# Substitutions in a minibinder against a Paraburkholderia Hpt domain-containing protein

The starting design is a helical minibinder of 66 residues that sets its first two helices against an Hpt domain-containing protein from Paraburkholderia. All structures here are computed, so every effect on binding is a prediction, not a measurement.

Target sequence, possibly one domain of the full protein: MLESICNPDCTPLFETALELANDDEALARRLLHMIVETNRSTLDSLRACVAADDWAGVGSAAHHIAGSARMLGRYGLLAALIHLEGTARQRDIPLLTIVLPRVVDAIEHLDRSIEETLGFDGGL

Starting design: SFEEKVAAVQNVIDFKILVIAKHKGNPEKVKESLIKLFNFLVKKEGFTKDEAKEVVKDAYEKGMAQ

Predicted starting complex, target first:
């Protein structure tokens, strides 16, 4: 039962947040809330930048989310965000059309995992 | 550079300042948070010990001032 409710991704996220929060559960939850809110706001900005052909803005948004990925120890996502930032700043549009959707999907997956971690309630 | 390294982990530093501020009445928890921050900077982020001490000192001062 516990294993099927709390998948491995959920467990590492909350444990990571607890470690950063020095075992303060309320601060760990506050951190995860702040990251999800920041990622959503930054993704909205990123999409607006893509629509406006503002590739420096795409790079800045990727840089901003990279901080969240580093904080949560998501080093695969961090590497992808660094790659996206560089691709956008170089204006390599063909590569951007490949890289950008994959990075957006990964960020949305991370945000869903965080929300599941925050919304898990033993009474469900 | 030092400045670039600090910028890359500023989110961690800022959160540690909040942790210190919340626990400033508990010297042991503050000390644990400072040690964890120091070890993270040196072991995970490539700071020299002197660089990490400077960052940790600044985080301590900011957290205690809140």
């Amino acid at each position: 039962m516990l294993e099927s409710i709390c998948n491995p991704d959920c467990t590492p996220l909350f444990e990571t947040a607890l470690e950063l929060a020095n075992d303060d559960e309320a601060l760990a939850r506050r951190l995860l809330h702040m990251i999800v809110e920041t990622n959503r706001s930054t993704l909205d900005s990123l999409r607006a930048c893509v629509a406006a052909d503002d590739w420096a803005g795409v790079g800045s948004a990727a840089h901003h989310i990279a901080g969240s990925a580093r904080m949560l120890g998501r080093y695969g996502l961090l590497a992808a965000l660094i790659h996206l930032e560089g691709t956008a700043r170089q204006r390599d549009i063909p590569l951007l059309t490949i890289v950008l959707p994959r990075v957006v999907d990964a960020i949305e997956h991370l945000d869903r995992s965080i929300e599941e971690t925050l919304g898990f309630d033993g009474g469900l | 550079s030092f400045e670039e390294k600090v910028a890359a982990v500023q989110n961690v530093i800022d959160f540690k300042i909040l942790v210190i501020a919340k626990h400033k009445g508990n010297p042991e928890k503050v000390k644990e948070s400072l040690i964890k921050l120091f070890n993270f900077l040196v072991k995970k982020e490539g700071f020299t010990k002197d660089e990490a001490k400077e960052v940790v000192k600044d985080a301590y001062e900011k957290g205690m001032a809140q």

Helix 1 of the binder covers a hydrophobic patch. Its Phe15 lies against target Leu20, Ala21, Leu27, Leu31 and Met71, flanked by binder Asn11, Val12, Lys16 and Val19. Toward the end of this helix, Lys22 and His23 meet Asp24 in a target loop. From helix 2, Lys29, Ser33 and Lys36 hydrogen bond to Asn22 of the same loop, while Glu45 pairs with target Arg70.

Step 1. The substitution Glu45Lys reverses the charge of the binder residue that forms a salt bridge with target Arg70. It is expected to hurt badly, and the starting design remains the working design. The variant cannot be placed reliably on the target. A likely reason is that lysine turns attraction to the arginine into repulsion.

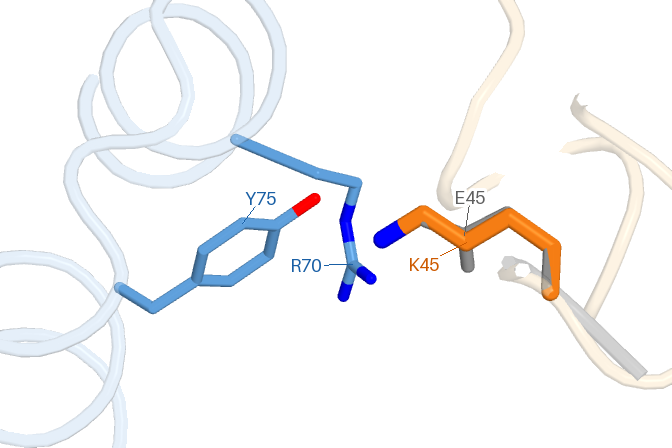
Glu45Lys laid onto the earlier design's pose, with the old side chain in gray, the new one in orange, and target Arg70 and Tyr75 in blue. Each close-up shows one of several predicted models, with close polar atoms joined by dashes; only those that persist from model to model count as bonds in the text.

Step 2. Lys29Thr and Lys36Gln change helix 2 together. Both lysines hydrogen bond to target Asn22, Lys29 through its own backbone, and Lys36 also rests against target Glu19. The predicted effect is negative, and neither is kept. Thr29 only grazes Asn22, and Gln36 bonds to the backbone of Glu19 instead of to Asn22. Binder Lys16 and Val19 pick up contacts with Asn22, apparently without making up the loss. The cost cannot be assigned to either substitution alone.

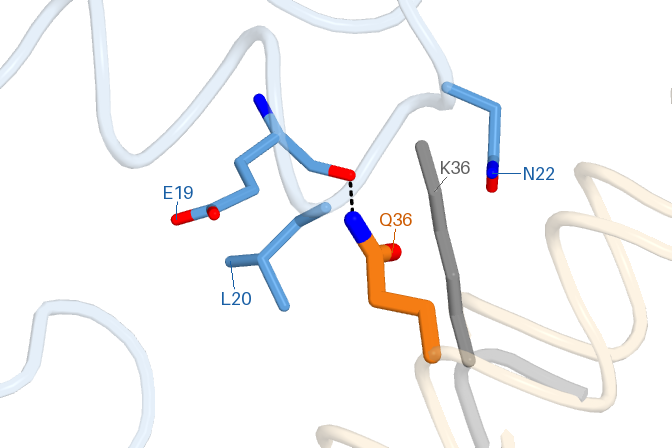
Lys36Gln with target Glu19, Leu20 and Asn22.

Step 3. Ala7Glu puts an acidic side chain early in helix 1, where alanine has no lasting contact with the target. This variant is expected to be a stronger binder and becomes the working design, so Glu7 is carried forward. The glutamate hydrogen bonds to target His63. Its length probably lets it reach a polar partner that a methyl group can neither touch nor bond with.

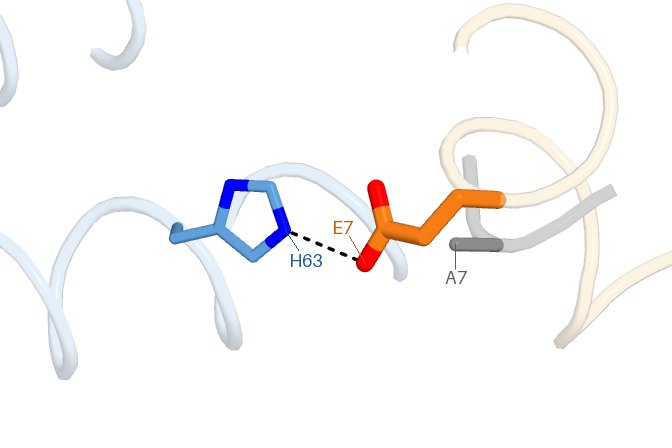
Ala7Glu beside target His63.

Step 4. Val9Met in helix 1 is paired with Ser33Asn in helix 2. Val9 only brushes target Arg70, whereas Ser33 hydrogen bonds to target Asn22. The predicted effect is strongly negative, and the pair is dropped. No dependable bound arrangement emerges. Both new side chains are larger, so crowding is possible, but the cause is unresolved.

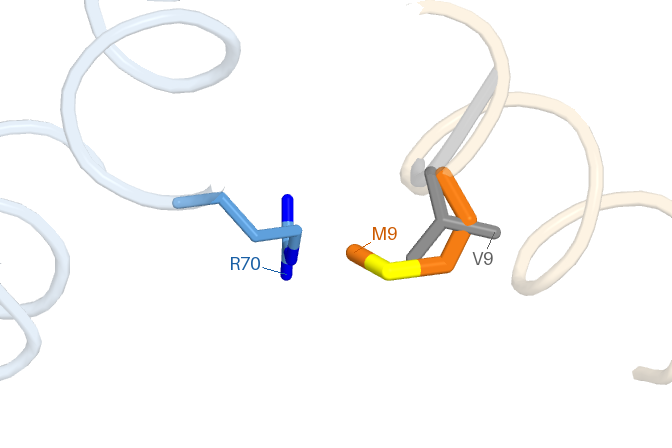
Val9Met laid onto the earlier design's pose, with target Arg70.

Step 5. Glu32Asp and Glu45Leu alter two acids on helix 2. Glu32 makes marginal contact with target Asn22. In the working design, Glu45 has its salt bridge to target Arg70 and a hydrogen bond to target Tyr75. Together the substitutions are expected to hurt greatly, and both glutamates stay. The variant's position on the target is uncertain. Leucine can make neither polar interaction of Glu45, a plausible cause, although Asp32 may contribute.

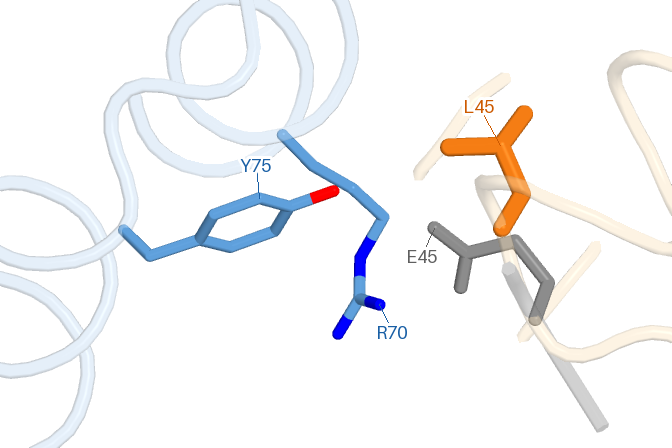
Glu45Leu with target Arg70 and Tyr75.

Step 6. Lys29Thr now comes alone. In the working design, Lys29 bonds to target Asn22 through its own backbone and also makes a hydrogen bond to that residue's backbone. A much weaker binder is expected, so lysine is retained. Thr29 scarcely reaches Asn22, and binder Lys36 loses its bond there too. Binder Lys16 gains a bond to Asn22 but no longer packs against target Leu20. The short, branched threonine seems to disturb how both helices meet this loop.

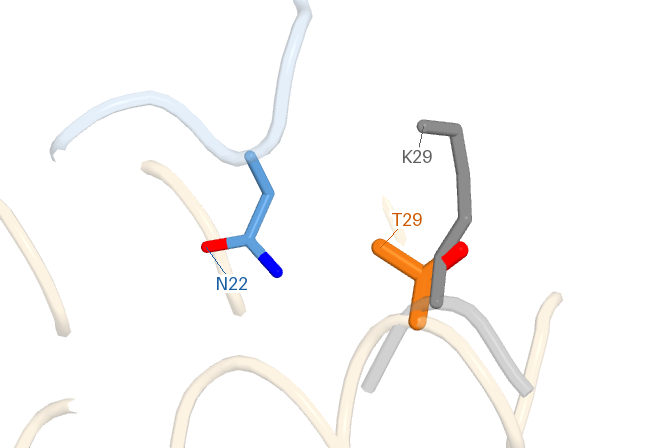
Lys29Thr beside target Asn22.

Step 7. Lys36Ser shortens a helix 2 residue that forms a salt bridge with target Glu19 and a hydrogen bond with target Asn22. The change is expected to hurt and is not adopted. Ser36 keeps no consistent contact with the target, which suggests that this position needs reach and benefits from positive charge near the acidic surface.

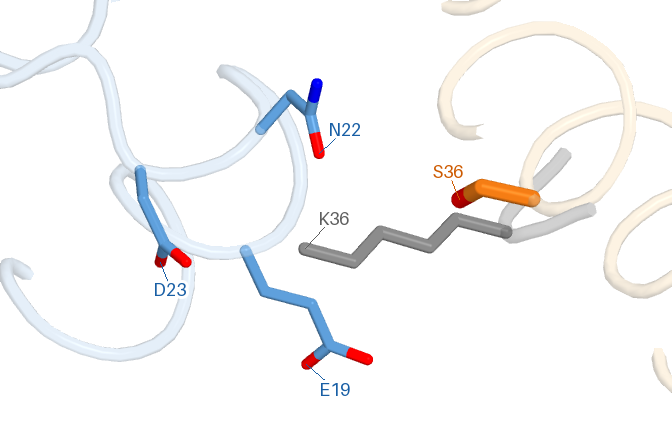
Lys36Ser with target Glu19, Asn22 and Asp23.

Step 8. Asn11Pro and Lys22Val both fall in helix 1. Asn11 rests on target Met71, while Lys22 lies against target Leu27 and forms a salt bridge with target Asp24. The predicted effect is large and negative, leaving the working design unchanged. No trustworthy complex is obtained. Proline tends to break a helix and valine cannot pair with an acid, so either or both could be responsible.

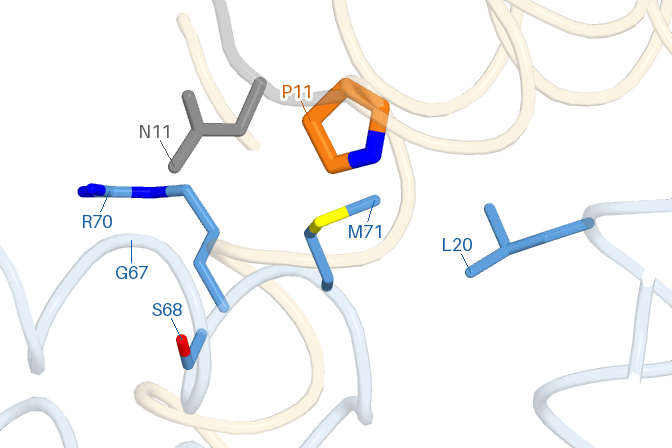
Asn11Pro laid onto the earlier design's pose, with target Leu20, Gly67, Ser68, Arg70 and Met71.

Step 9. Val9Gly and Glu45Ile change two binder residues near target Arg70. Val9 hardly touches it, while Glu45 pairs with it and bonds to target Tyr75. This variant is expected to be a far weaker binder and is set aside. Gly9 has no stable contact, Ile45 only skims Arg70, and binder Asn11 comes off target Met71. Glycine may loosen helix 1, but the lost carboxylate is a feature shared with steps 1 and 5, pointing again to the salt bridge.

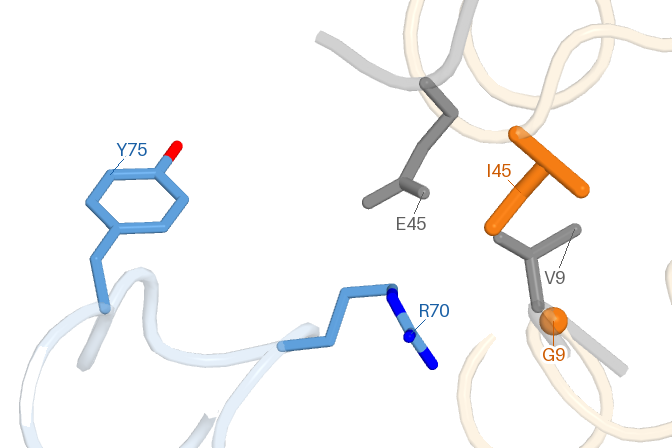
Glu45Ile and Val9Gly with target Arg70 and Tyr75.

Step 10. Glu32Lys reverses a charge on helix 2, where the glutamate lightly touches target Asn22. The predicted effect is negative, and Glu32 stays. Lys32 does pack against Asn22 and gains a salt bridge with target Asp23, but binder Lys29 loses its hydrogen bond to the Asn22 backbone. The new ion pair may be worth less than the arrangement it disturbs.

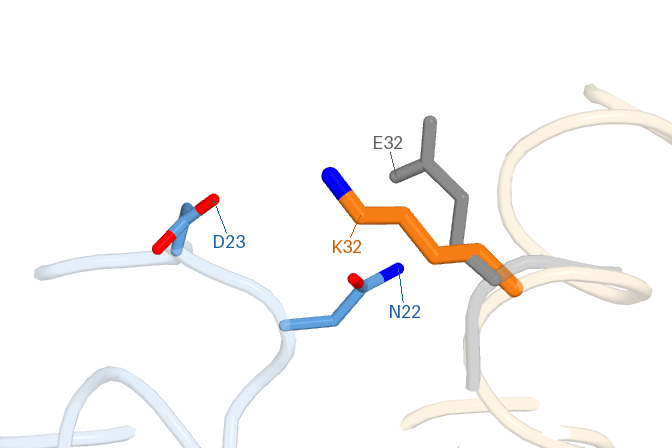
Glu32Lys with target Asn22 and Asp23.

Step 11. His23Ile places a hydrophobic side chain at the end of helix 1, where histidine touches and hydrogen bonds to target Asp24. It is expected to hurt severely and is discarded. Ile23 makes only glancing contact with target Asn22, and binder Lys29 and Ser33 each lose a hydrogen bond to that residue. A side chain unable to hydrogen bond probably suits this polar loop poorly.

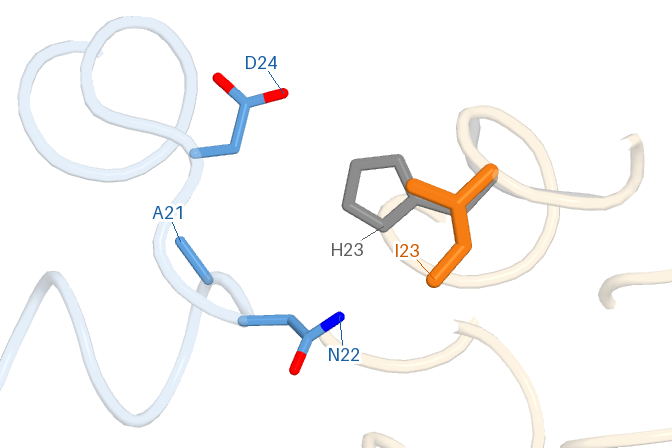
His23Ile with target Ala21, Asn22 and Asp24.

Step 12. Lys44Tyr introduces an aromatic ring on helix 2, replacing a lysine that just reaches target Tyr75. The predicted effect is strongly negative, so the working design keeps Lys44. Tyrosine engages Tyr75 no more closely, and binder Glu7 loses its bond to target His63. That loss may reflect a shift of the binder, but the local contacts do not explain so large an effect.

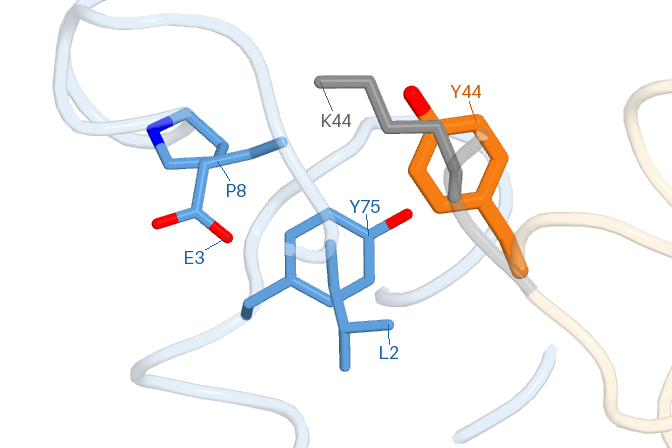
Lys44Tyr with target Leu2, Glu3, Pro8 and Tyr75.

Step 13. Lys22Asp puts an acid in place of the helix 1 lysine that pairs with target Asp24 and leans on target Leu27. A far weaker binder is expected, and the substitution is rejected. The variant has no well-defined placement on the target. Aspartate would presumably repel Asp24 and, like the valine of step 8, lacks both the reach and the charge of lysine.

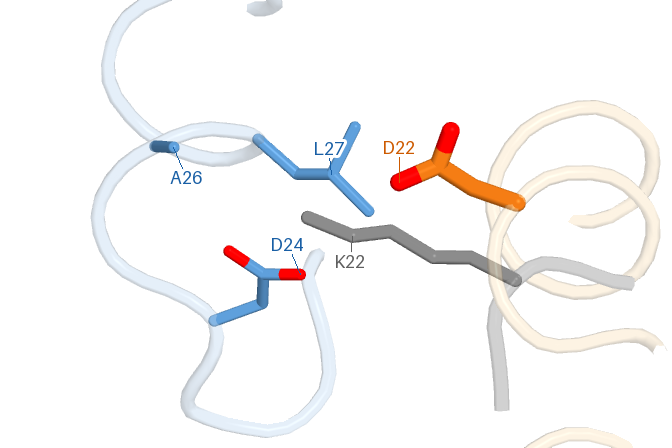
Lys22Asp with target Asp24, Ala26 and Leu27.

Step 14. Lys16Tyr in helix 1 accompanies Asp58Ser in helix 3. Lys16 packs against target Leu20 and hydrogen bonds to its backbone, while Asp58 has no regular contact with the target. The pair is expected to hurt considerably and is not carried forward. Tyr16 keeps the packing without the bond, Ser58 remains off the interface, and binder Lys22 loses its packing against target Asp24. The missing bond is a reasonable suspect, though an effect of Ser58 on the binder's fold cannot be excluded.

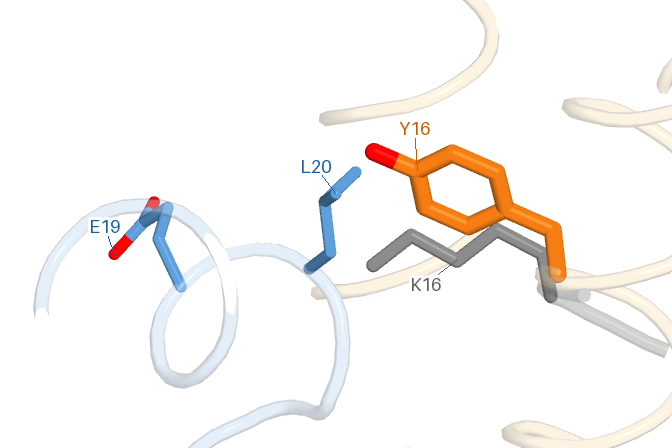
Lys16Tyr with target Glu19 and Leu20.

Step 15. Asn11Trp and His23Lys change separate parts of helix 1, where Asn11 touches target Met71 and His23 bonds to target Asp24. The predicted effect is heavily negative, and neither is retained. Trp11 spreads over target Ile35, Ser68 and Met71, and Lys23 forms a salt bridge with Asp24. However, binder Lys22 loses its own bridge to Asp24, and binder Val19 leaves target Leu27. The bulky ring may displace the helix, or the neighboring lysines may compete for one acid.

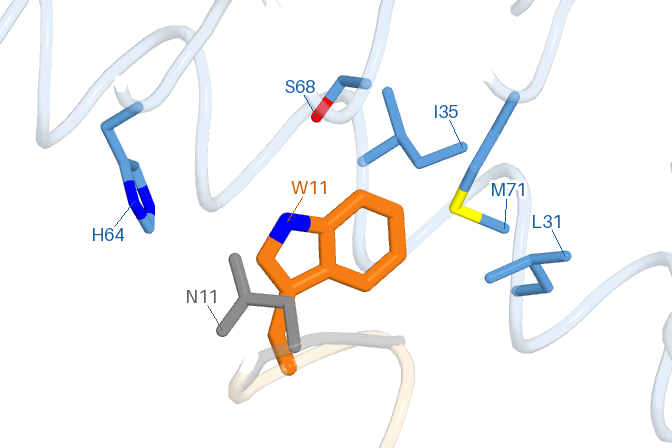
Asn11Trp, with the old binder laid onto the new pose, among target Leu31, Ile35, His64, Ser68 and Met71.

Step 16. His23Gln and Lys36Arg change one residue on each contacting helix. His23 bonds to target Asp24, and Lys36 engages target Glu19 and Asn22. The pair is expected to help, and both enter the working design. Gln23 hydrogen bonds to the side chain and backbone of Asn22. Arg36 keeps the lysine's partners and adds a bond to the Glu19 backbone and a salt bridge with target Asp23. Binder Glu32 and Ser33 now pack against Asn22, although Ser33 gives up its hydrogen bond and binder Lys22 its packing against Asp24. The amide and guanidinium groups can each serve several partners, which likely enriches the network around the loop, but their separate contributions are unknown.

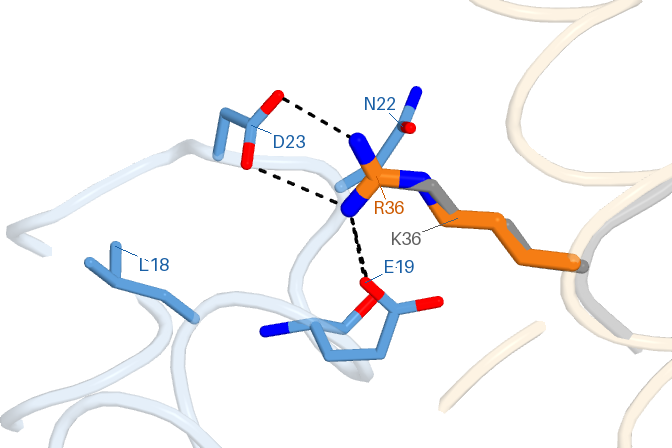
Lys36Arg with target Leu18, Glu19, Asn22 and Asp23.

Step 17. Phe15Leu puts a smaller hydrophobic residue in the middle of helix 1, where the ring contacts target Leu20, Ala21, Leu27, Leu31 and Met71. This variant is expected to be a much weaker binder, so Phe15 stays. Leucine reaches only Leu31 and Met71. Binder Ser33 regains its bond to target Asn22, but binder Asn11 loses contact with target Gly67, and binder Lys22 with target Leu27. Leucine appears too small to span the patch and keep its neighbors seated.

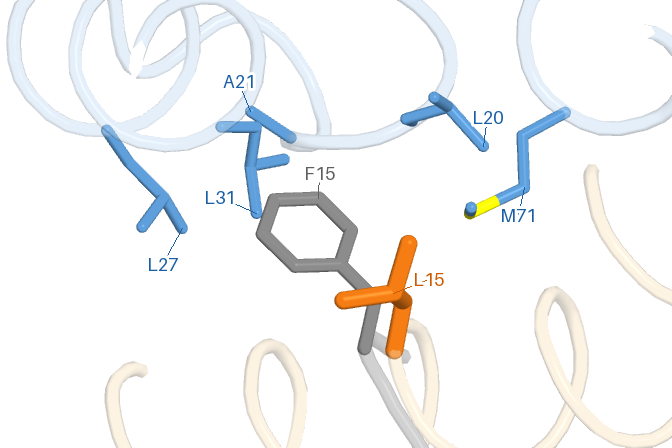
Phe15Leu with target Leu20, Ala21, Leu27, Leu31 and Met71.

The best design overall is the working design from step 16, carrying Ala7Glu, His23Gln and Lys36Arg. It is expected to be a far stronger binder than the starting design, and its interface is modeled with confidence.

Final design: SFEEKVEAVQNVIDFKILVIAKQKGNPEKVKESLIRLFNFLVKKEGFTKDEAKEVVKDAYEKGMAQ

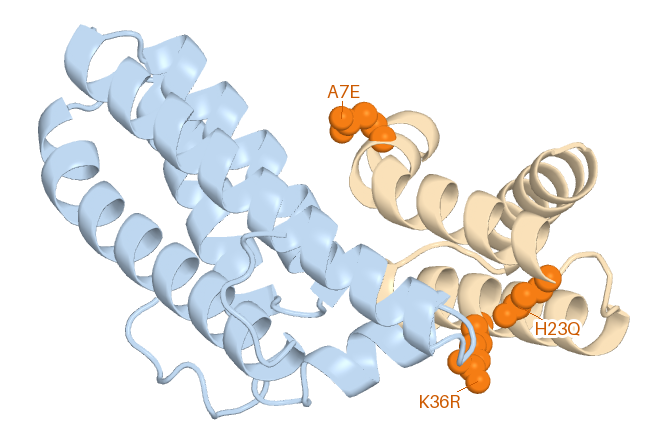
The whole final complex, with the target in pale blue, the binder in pale orange, and the side chains that differ from the start as orange spheres.

Against this target, the predictions favor a hydrophobic center bordered by matched charges. The center calls for a large aromatic side chain at binder position 15, supported by Val12, Leu18 and Val19, over the target patch around Leu27 and Met71. At the borders, they favor glutamate at binder position 45 for target Arg70 and Tyr75, lysine at 22 for target Asp24, and glutamate at 7 for target His63.

Along the target stretch from Glu19 to Asp24, the predictions favor long hydrogen bond donors on the binder: lysine at 29, probably lysine at 16, and glutamine at 23 together with arginine at 36. They argue against reversing the charge at 22 or 45, shortening the side chain at 15, 29 or 36, and placing isoleucine at 23 or tyrosine at 44. Proline and glycine in helix 1 are also suspect, though neither is tested alone. Added contacts, such as those of Lys32 or Trp11, bring no predicted gain in variants that lose established ones.